# Tuning a minibinder against a bacterial peptidase-domain protein

The target is a bacterial Peptidase S24/S26A/S26B/S26C domain-containing protein, possibly just one domain of it, and the starting design is a 91-residue minibinder.

Target sequence: MENFKTLVEEMKLYFNVTSLEMVAEKLGLKKSTAIGWRQRKRISSHAILKFNQLKYKQNNYINSVDKNLQQTEKINNKDTILIPFYKNYYLSSDFINDNNIIKQTIPFNKNELNNMFNLQEFLKMGIITMIGNSMEPTIKEGEMVVFQKDDSSIEGGIYIVEYQKEILIKRLKKRPLCLISDNKEYPIIDIKKSKELKIIGRIIGAYKIDYKKL

Starting design: SPAREPISRSILAFQARSVELYELAIGDLRAPASAGDLGAFAETRRELGEVTRETRPSFDEIARRYKSPIAERYTREFDRLEREFHVVAAQ

The predicted pose of the binder on its target:
């Protein structure tokens, strides 16, 4: 059935897995659940509901990156930049503008930020928390990932991208065009139609905050 | 309270699809897929219960944040389906 195949490929891309058994596992179900799905050519309705909820939580809790980057430009002063922080989000493939989401920001001193990441320009920056382990050891789950909006691409750079309606953080290889997870347990994603890939921003660095309450 | 925000099409689509899928999932729980297969029923009931608990806060936030008669109707339908789920789950 067309809907079954399309949905399975969407889920595989979202979770960056290669099998229906892994999709079931990522949804919090037993791998054996996939046997029934394959036999019936239908994913159970509660599994699709779970997937729909996961996508909603990631896509709609925080404003779009473009809107928040514009806010960064308005707020900056001479020595300090306020960088939008997206606690639990991915960019939505739905471009409906939601002007009323309250945004968190992290202040940085520009000289300190330059020392951390060797930056000369501070426009259109954002910070996200890394979800999942697909870019380990380069970026560990839970690390703060700093990106800058950049329409250009560099061979081997790490980017936040939209591909087939999914938002991904991956290393870009240009020949052949593909997305690479630095964690080699994850498959390479071949890009068949280059117009389906949208580069949102370049990852310029990552950091973590460690502290103890005494 | 402050004026509620205008609601996007994507949020309404999320609610509509969630309501549709929830009704189908409750229907699957009723299906006599196998009389006497209590393990499969119990596992599906547990899984749907977990998804219900995860989805409810999203509907509550939408109702609190946005002024939309359509979104309010979807929230009422979700409420009705949740009551129906508990009836079916209690068999």
């Amino acid at each position: 059935m067309e809907n079954f195949k399309t949905l399975v490929e969407e889920m595989k891309l979202y979770f960056n897995v290669t099998s229906l058994e892994m999709v079931a596992e990522k949804l919090g179900l037993k791998k054996s659940t996939a046997i029934g799905w394959r036999q019936r050519k239908r994913i159970s309705s509660h599994a699709i509901l779970k997937f729909n909820q996961l996508k909603y939580k990631q896509n709609n809790y925080i404003n779009s990156v473009d809107k928040n980057l514009q806010q960064t430009e308005k707020i900056n002063n001479k020595d300090t930049i306020l960088i939008p922080f997206y606690k639990n989000y991915y960019l939505s493939s739905d471009f409906i503008n939601d002007n009323n989401i309250i945004k968190q920001t992290i202040p940085f001193n520009k000289n300190e930020l330059n020392n951390m990441f060797n930056l000369q320009e501070f426009l259109k920056m954002g910070i996200i928390t890394m979800i999942g382990n697909s870019m380990e050891p380069t970026i560990k789950e839970g690390e703060m990932v700093v990106f800058q909006k950049d329409d250009s691409s560099i061979e081997g750079g790490i980017y936040i991208v939209e591909y087939q309606k999914e938002i991904l953080i991956k290393r870009l290889k240009k020949r052949p065009l593909c997305l690479i997870s630095d964690n080699k347990e994850y498959p390479i994603i071949d890009i068949k139609k280059s117009k389906e890939l949208k580069i949102i921003g370049r990852i310029i660095g990552a950091y973590k905050i460690d502290y103890k309450k005494l | 309270s402050p004026a509620r925000e205008p609601i996007s099409r994507s949020i309404l689509a999320f609610q509509a699809r969630s309501v549709e899928l929830y009704e189908l999932a409750i229907g699957d729980l009723r299906a006599p897929a196998s009389a006497g297969d209590l393990g499969a029923f119990a596992e599906t009931r547990r899984e749907l219960g977990e998804v219900t608990r995860e989805t409810r806060p999203s509907f509550d936030e939408i109702a609190r944040r946005y002024k939309s008669p359509i979104a309010e109707r979807y929230t009422r339908e979700f409420d009705r389906l949740e009551r129906e789920f508990h009836v079916v789950a209690a068999q």

The binder rests two helices against the target. From its first helix, Phe14, Ser18, Leu21, Tyr22 and Ala25 follow the target's helical stretch from Ser45 to Tyr56, while Asp28 pairs with target Arg42. Its second helix, from Glu43 to Ile62, meets the same stretch and the target loop bearing Leu29 and Lys30.

All structures and binding outcomes here come from computation, not measurement. Each mutant is built on and compared with the current lead, the best design so far.

## 1. F14I and L21P

With F14I and L21P, the mutant ranks worse than the starting design. Binder Ile14 keeps target Asn52 and Tyr56 but trades Gln53 for Lys55. The binder shifts, losing its Ala25 contacts and its salt bridge to target Arg42. Proline lacks the backbone NH that a helix uses, so Pro21 may distort the first helix, though either mutation could be responsible.

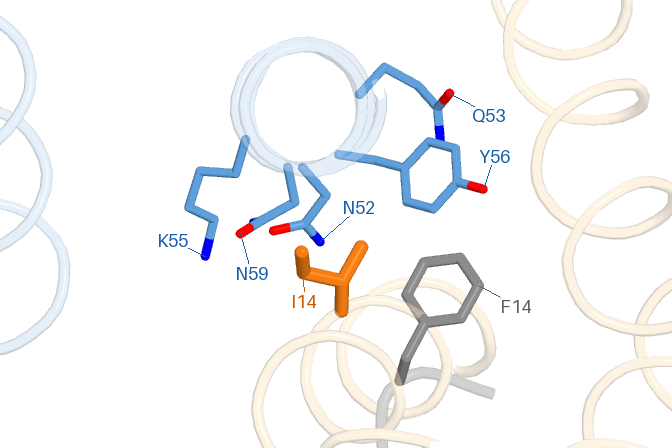
F14I, with the old side chain gray, the new one orange, and target Asn52, Gln53, Lys55 and Tyr56 blue. Each close-up shows one of several predicted models, with close polar atoms joined by dashes; the text counts only contacts that most of the models share.

## 2. E5K

E5K leaves the ranking about the same. Binder Glu5 lies in a loop with no lasting partner on the target, and lysine only grazes target Ile102. Reversing a charge probably matters little when the residue is so loosely engaged. The mutation is not kept.

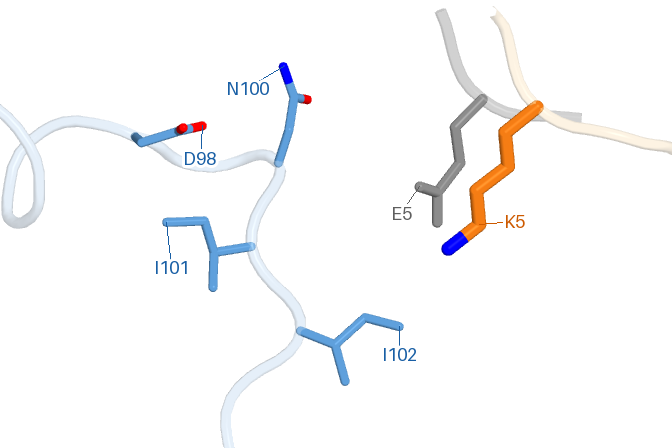
E5K beside target Asp98, Asn100, Ile101 and Ile102.

## 3. D28W and V51Y

Together, D28W and V51Y are computed to be strongly unfavorable. In the current lead, Asp28 pairs with target Arg42, and Val51 nestles against target Leu49 and Lys50. The mutant cannot be placed reliably, so its contacts are unknown. Losing the charge pair and crowding a valine-sized space are both plausible causes.

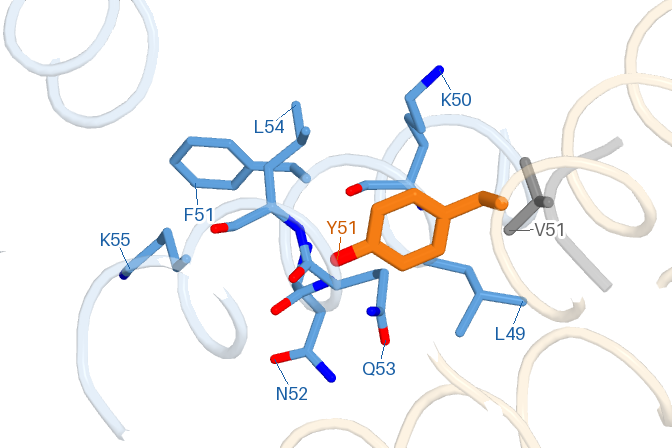
V51Y overlaid on the earlier pose, with target residues Leu49 through Lys55.

## 4. E5D, Y22W and I62M

The mutant carrying E5D, Y22W and I62M is much less likely to bind, by the model. Binder Tyr22 had leaned on target Leu49, and binder Ile62 on target Tyr56, but no dependable arrangement now emerges. Disturbed packing seems a likelier cause than shortening the loose loop residue, although the effects are not separated.

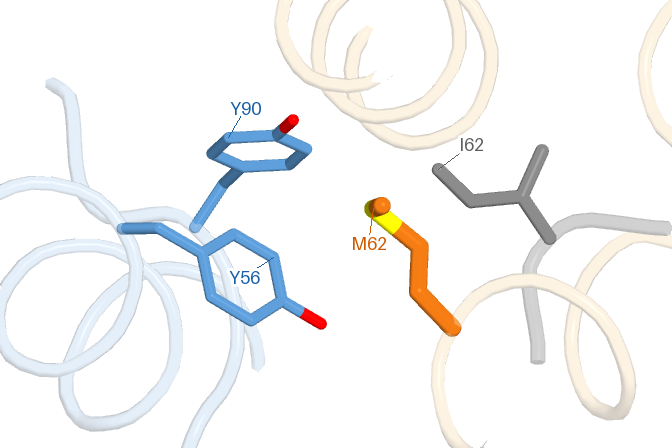
I62M with target Tyr56 and Tyr90.

## 5. D28E

With D28E, the modelled interaction gets stronger. Where binder Asp28 formed a salt bridge with target Arg42, Glu28 lies against target Ser45 and hydrogen-bonds to its side chain and backbone. The charge is unchanged, so the extra methylene probably helps by carrying the carboxylate within reach of these donors. This mutant becomes the current lead.

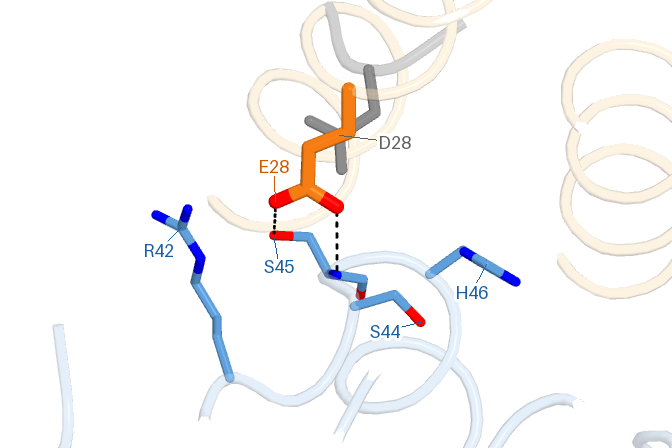
D28E among target Arg42, Ser44, Ser45 and His46.

## 6. E5K

Repeated on the new lead, E5K is computed to be roughly neutral. The binder repositions, and its previously unengaged position 5 now holds a lysine near target Lys67. Like charges should repel, but a solvent-exposed loop may accommodate them. The current lead keeps Glu5.

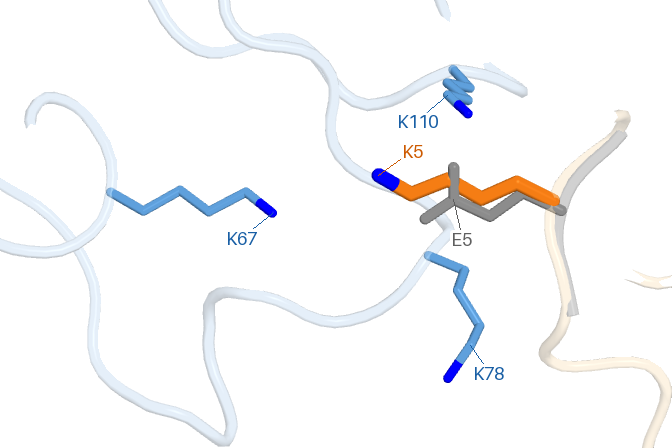
E5K with target Lys67, Lys78 and Lys110, the old binder overlaid on the new pose.

## 7. E28L, S58Y and E61S

Combining E28L, S58Y and E61S gives a mutant that ranks far worse. It has no trustworthy bound structure, leaving only the old contacts as clues. Leucine cannot reproduce the hydrogen bonds from binder Glu28 to target Ser45, and tyrosine may be too large where binder Ser58 met target Gln53 and Tyr56. Binder Glu61 had no regular partner.

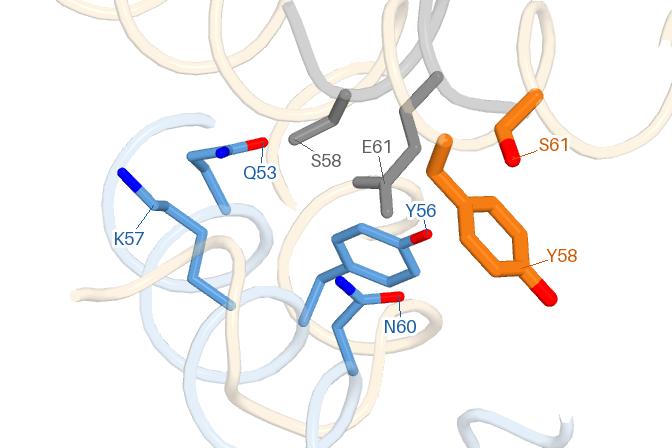
S58Y and E61S overlaid on the earlier pose, near target Gln53, Tyr56, Lys57 and Asn60.

## 8. R9Q, S34D and E47Y

The set R9Q, S34D and E47Y is computed to be favorable. In an adjusted pose, binder Tyr47 still meets target Leu29 and His46, as glutamate did, but also covers Leu27, Gly28 and Lys50 and hydrogen-bonds to the Leu27 backbone. A broad ring with a polar tip seems to suit this junction of loop and helix.

Binder Gln9, replacing an unengaged arginine, touches target Phe95 and bonds to the backbones of target Phe85 and Ile102. Binder position 34 stays out of the interface. Either new patch could explain the gain, and all three mutations enter the current lead.

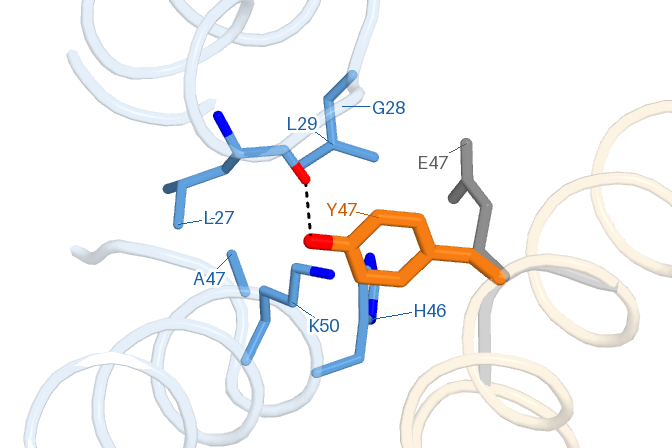
E47Y with target Leu27, Gly28, Leu29, His46 and Lys50, the old binder overlaid on the new pose.

## 9. E54Y

E54Y makes the modelled interaction weaker. Binder Glu54 had a salt bridge to target Lys50 and a backbone hydrogen bond with target Gln53. As the binder moves, tyrosine spreads over target Lys50, Gln53, Leu54 and Lys57. The added surface apparently fails to repay the lost charge pair.

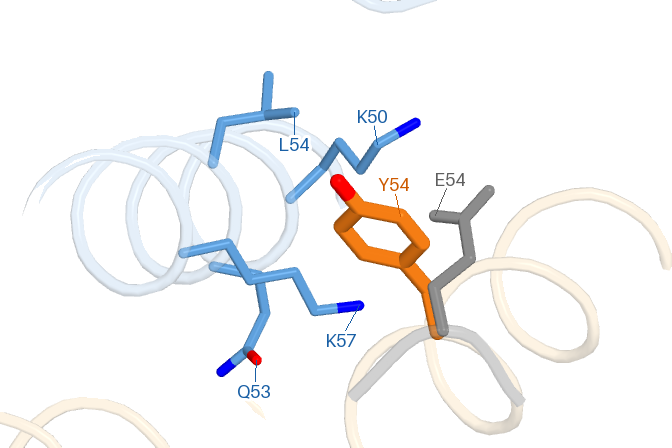
E54Y against target Lys50, Gln53, Leu54 and Lys57.

## 10. F14Q, E28L and E54S

By the model, F14Q, E28L and E54S leave the design far less likely to bind. No reliable complex is predicted. The binder gives up its ring against target Tyr56 along with the acids that now pair with target Arg42 and Lys50, so it probably loses several anchors at once.

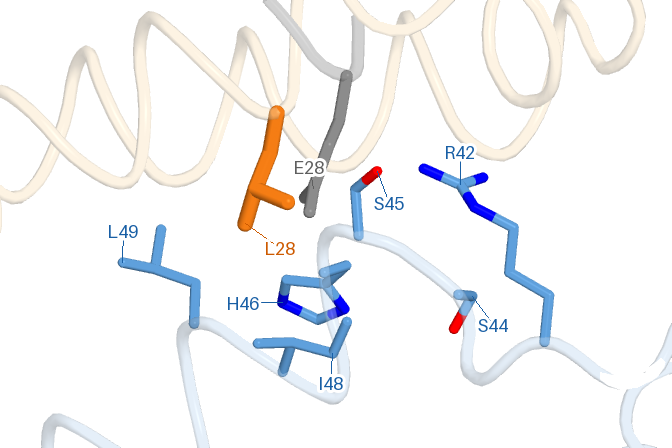
E28L near target Arg42, Ser44, Ser45 and His46.

## 11. I62E

The I62E mutant ranks worse. Binder Ile62 offered a nonpolar surface to target Tyr56, and glutamate offers a hydrogen bond instead. The pose changes, and a salt bridge that the current lead makes between its Glu5 and target Lys67 disappears. The new bond may not cover the cost of drawing a charge out of water.

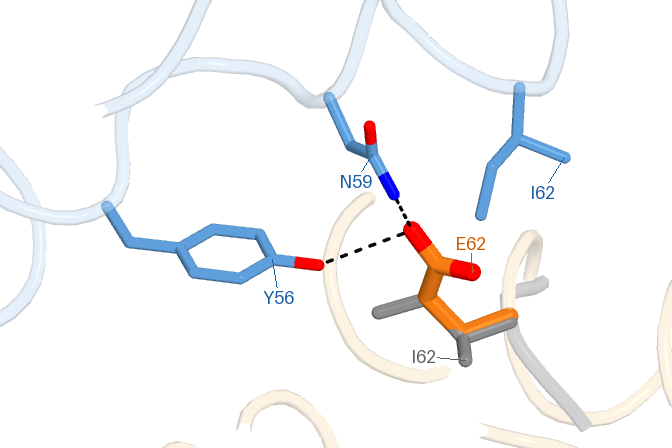
The binder's I62E beside Tyr56, Asn59 and Ile62 of the target.

## 12. F14H and R17S

F14H with R17S leaves the modelled interaction essentially unchanged. Binder His14 retains target Tyr56 but releases Asn52 and Gln53. Binder position 17 exchanges a salt bridge with target Glu2 for a hydrogen bond to target Asn52, while binder Ser18 loses its own bond to that asparagine. These changes may offset each other, and neither mutation is carried forward.

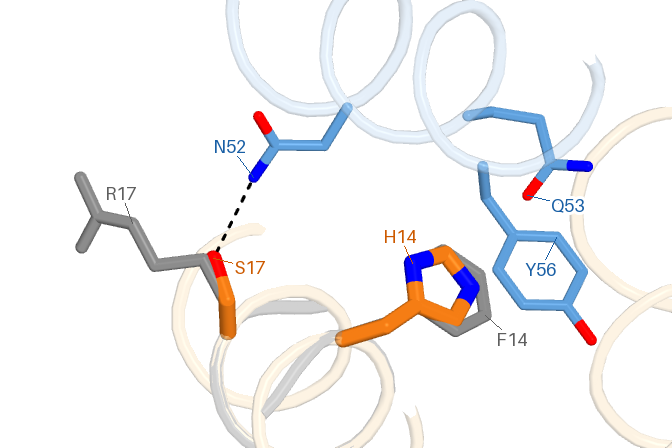
F14H and R17S with target Asn52, Gln53 and Tyr56, the old binder overlaid on the new pose.

## 13. Q9R, E28D and Y47E

The reversions Q9R, E28D and Y47E are computed to be unfavorable. Binder Arg9 merely brushes target Thr72, binder Asp28 keeps only a bond to target Ser45, and binder Glu47 retreats to target Leu29 and His46. This mutant is the starting design plus S34D, which supports the joint value of the lead's Gln9, Glu28 and Tyr47.

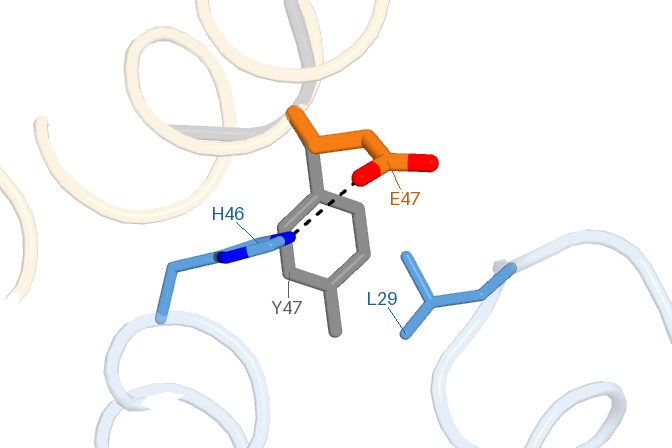
Y47E with target Leu29 and His46, the old binder overlaid on the new pose.

## 14. L21M, E28D and E54Y

The modelled interaction weakens with L21M, E28D and E54Y. Binder Met21 preserves leucine's contacts with target Ile48 and Leu49 and adds Met1 and Ser45. However, binder Asp28 scarcely reaches target Arg42 and Ser45, and binder Tyr54 forfeits the salt bridge to target Lys50. E54Y already ranked worse alone, so methionine cannot be judged here.

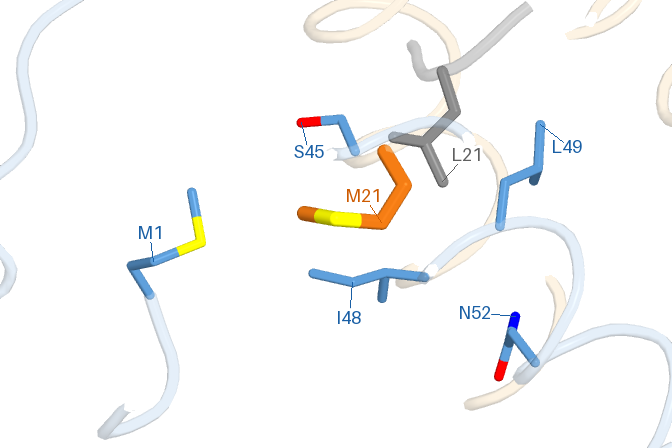
L21M among target Met1, Ser45, Ile48 and Leu49.

## 15. F14I

On its own, F14I ranks worse. Binder Phe14 spanned target Asn52, Gln53 and Tyr56, whereas isoleucine reaches only Tyr56. The binder shifts, and its Arg17 leaves target Asn52. Histidine also touched only Tyr56 yet was tolerated alongside R17S, so a flat ring or help from that serine may make the difference.

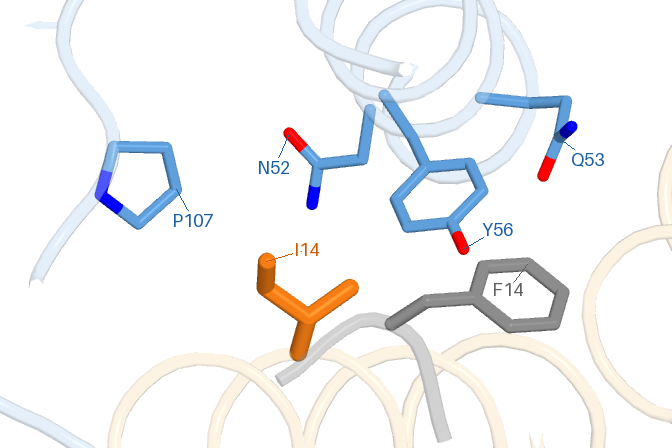
F14I facing target Asn52, Gln53 and Tyr56.

## 16. E5L and P32L

E5L and P32L make the design more likely to bind, by the model. Neither leucine holds a lasting contact with the target, and the salt bridge from binder Glu5 to target Lys67 is lost. Elsewhere, binder Ala16 settles against target Tyr90, and binder Glu20 hydrogen-bonds to it. Contacts at the mutated sites do not explain the gain, which may be indirect. Both mutations join the current lead.

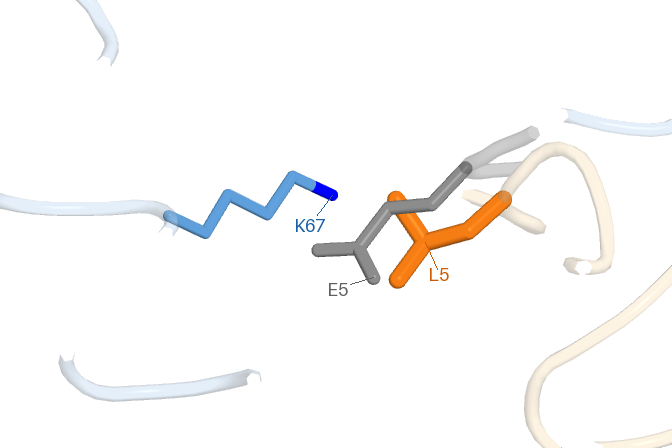
E5L with target Lys67.

## 17. F14W, R17M and E28R

F14W, R17M and E28R are together computed to be highly unfavorable. The model finds no convincing placement. Binder Arg28 would put a positive charge beside target Arg42, where glutamate supplied attraction. Tryptophan could also crowd target Asn52 and Tyr56, and methionine replaces an arginine that rested on target Asn52 and Tyr90.

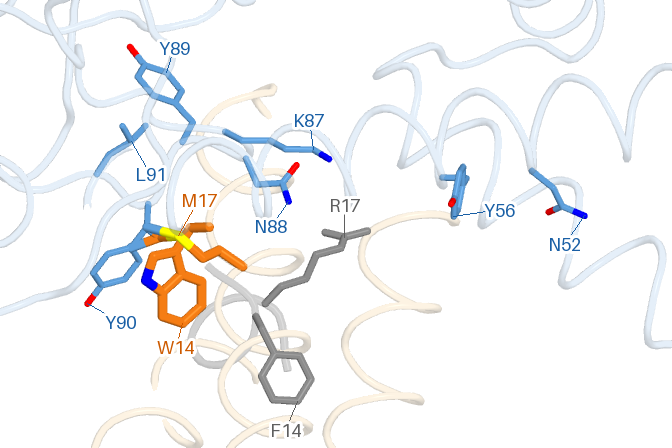
R17M and F14W near target Asn52, Tyr56 and Tyr90.

## 18. P6L and E28D

The mutant with P6L and E28D ranks about level with the current lead. Binder Asp28 again loses glutamate's hydrogen bonds around target Ser45. Meanwhile, binder Leu6 keeps proline's contact with target Ile102 and adds Asn100 and a backbone bond to Gln70, and binder Ser8 bonds to target Asp66. These gains may mask the cost of the shorter acid. Neither mutation is kept.

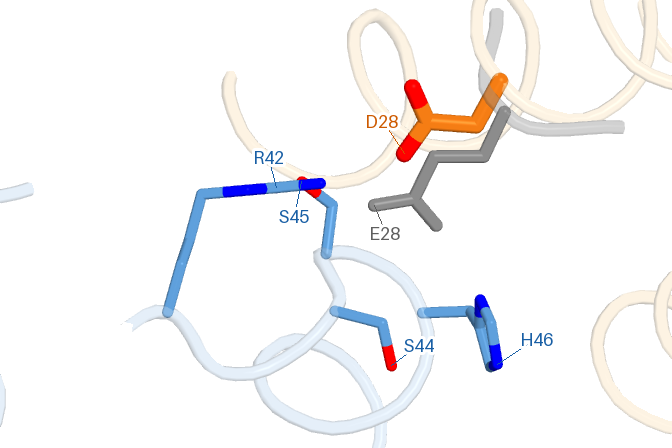
E28D among target Arg42, Ser44, Ser45 and His46.

## The final design

The best design is mutant 16, which carries E5L, R9Q, D28E, P32L, S34D and E47Y. It ranks far better than the start, and its interface is confidently predicted.

Final sequence: SPARLPISQSILAFQARSVELYELAIGELRALADAGDLGAFAETRRYLGEVTRETRPSFDEIARRYKSPIAERYTREFDRLEREFHVVAAQ

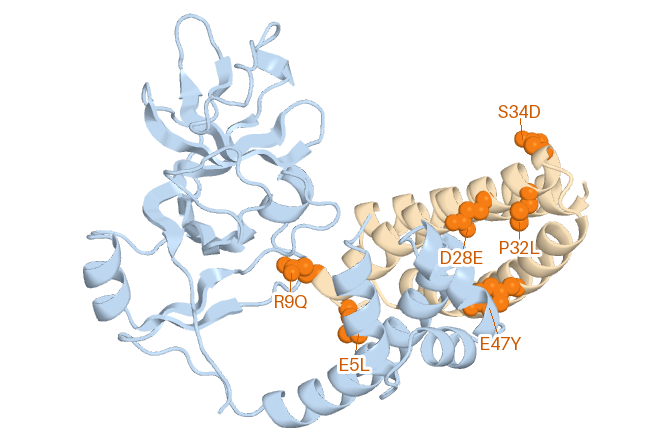
The final complex, with the target pale blue, the binder pale orange and side chains that differ from the start as orange spheres.

## What this target wants from a binder

The predictions favor acids facing the target's basic residues: Glu28, long enough to reach target Arg42, Ser45 and His46, and Glu54 opposite target Lys50. Along the target helix, they favor an aromatic ring at binder position 14 and a nonpolar side chain at 62. Binder Leu21, Tyr22, Val51 and the small, polar Ser58 complete this surface, although none was mutated alone.

Beyond that core, the favored design uses Tyr47 against the target loop around Leu27 and Gln9 near target Phe85, Phe95 and Ile102, though their separate contributions are unknown. Binder Ala16 and Glu20 add contact with target Tyr90, while binder position 5 appears tolerant.

The predictions argue against isoleucine at binder position 14, tyrosine at 54 and glutamate at 62. With less certainty, they discourage proline within the first helix and bulky rings at 51 or 58. Every mutant lacking an acid at 28 ranks far worse, always alongside other mutations, so glutamate is the best-supported choice there.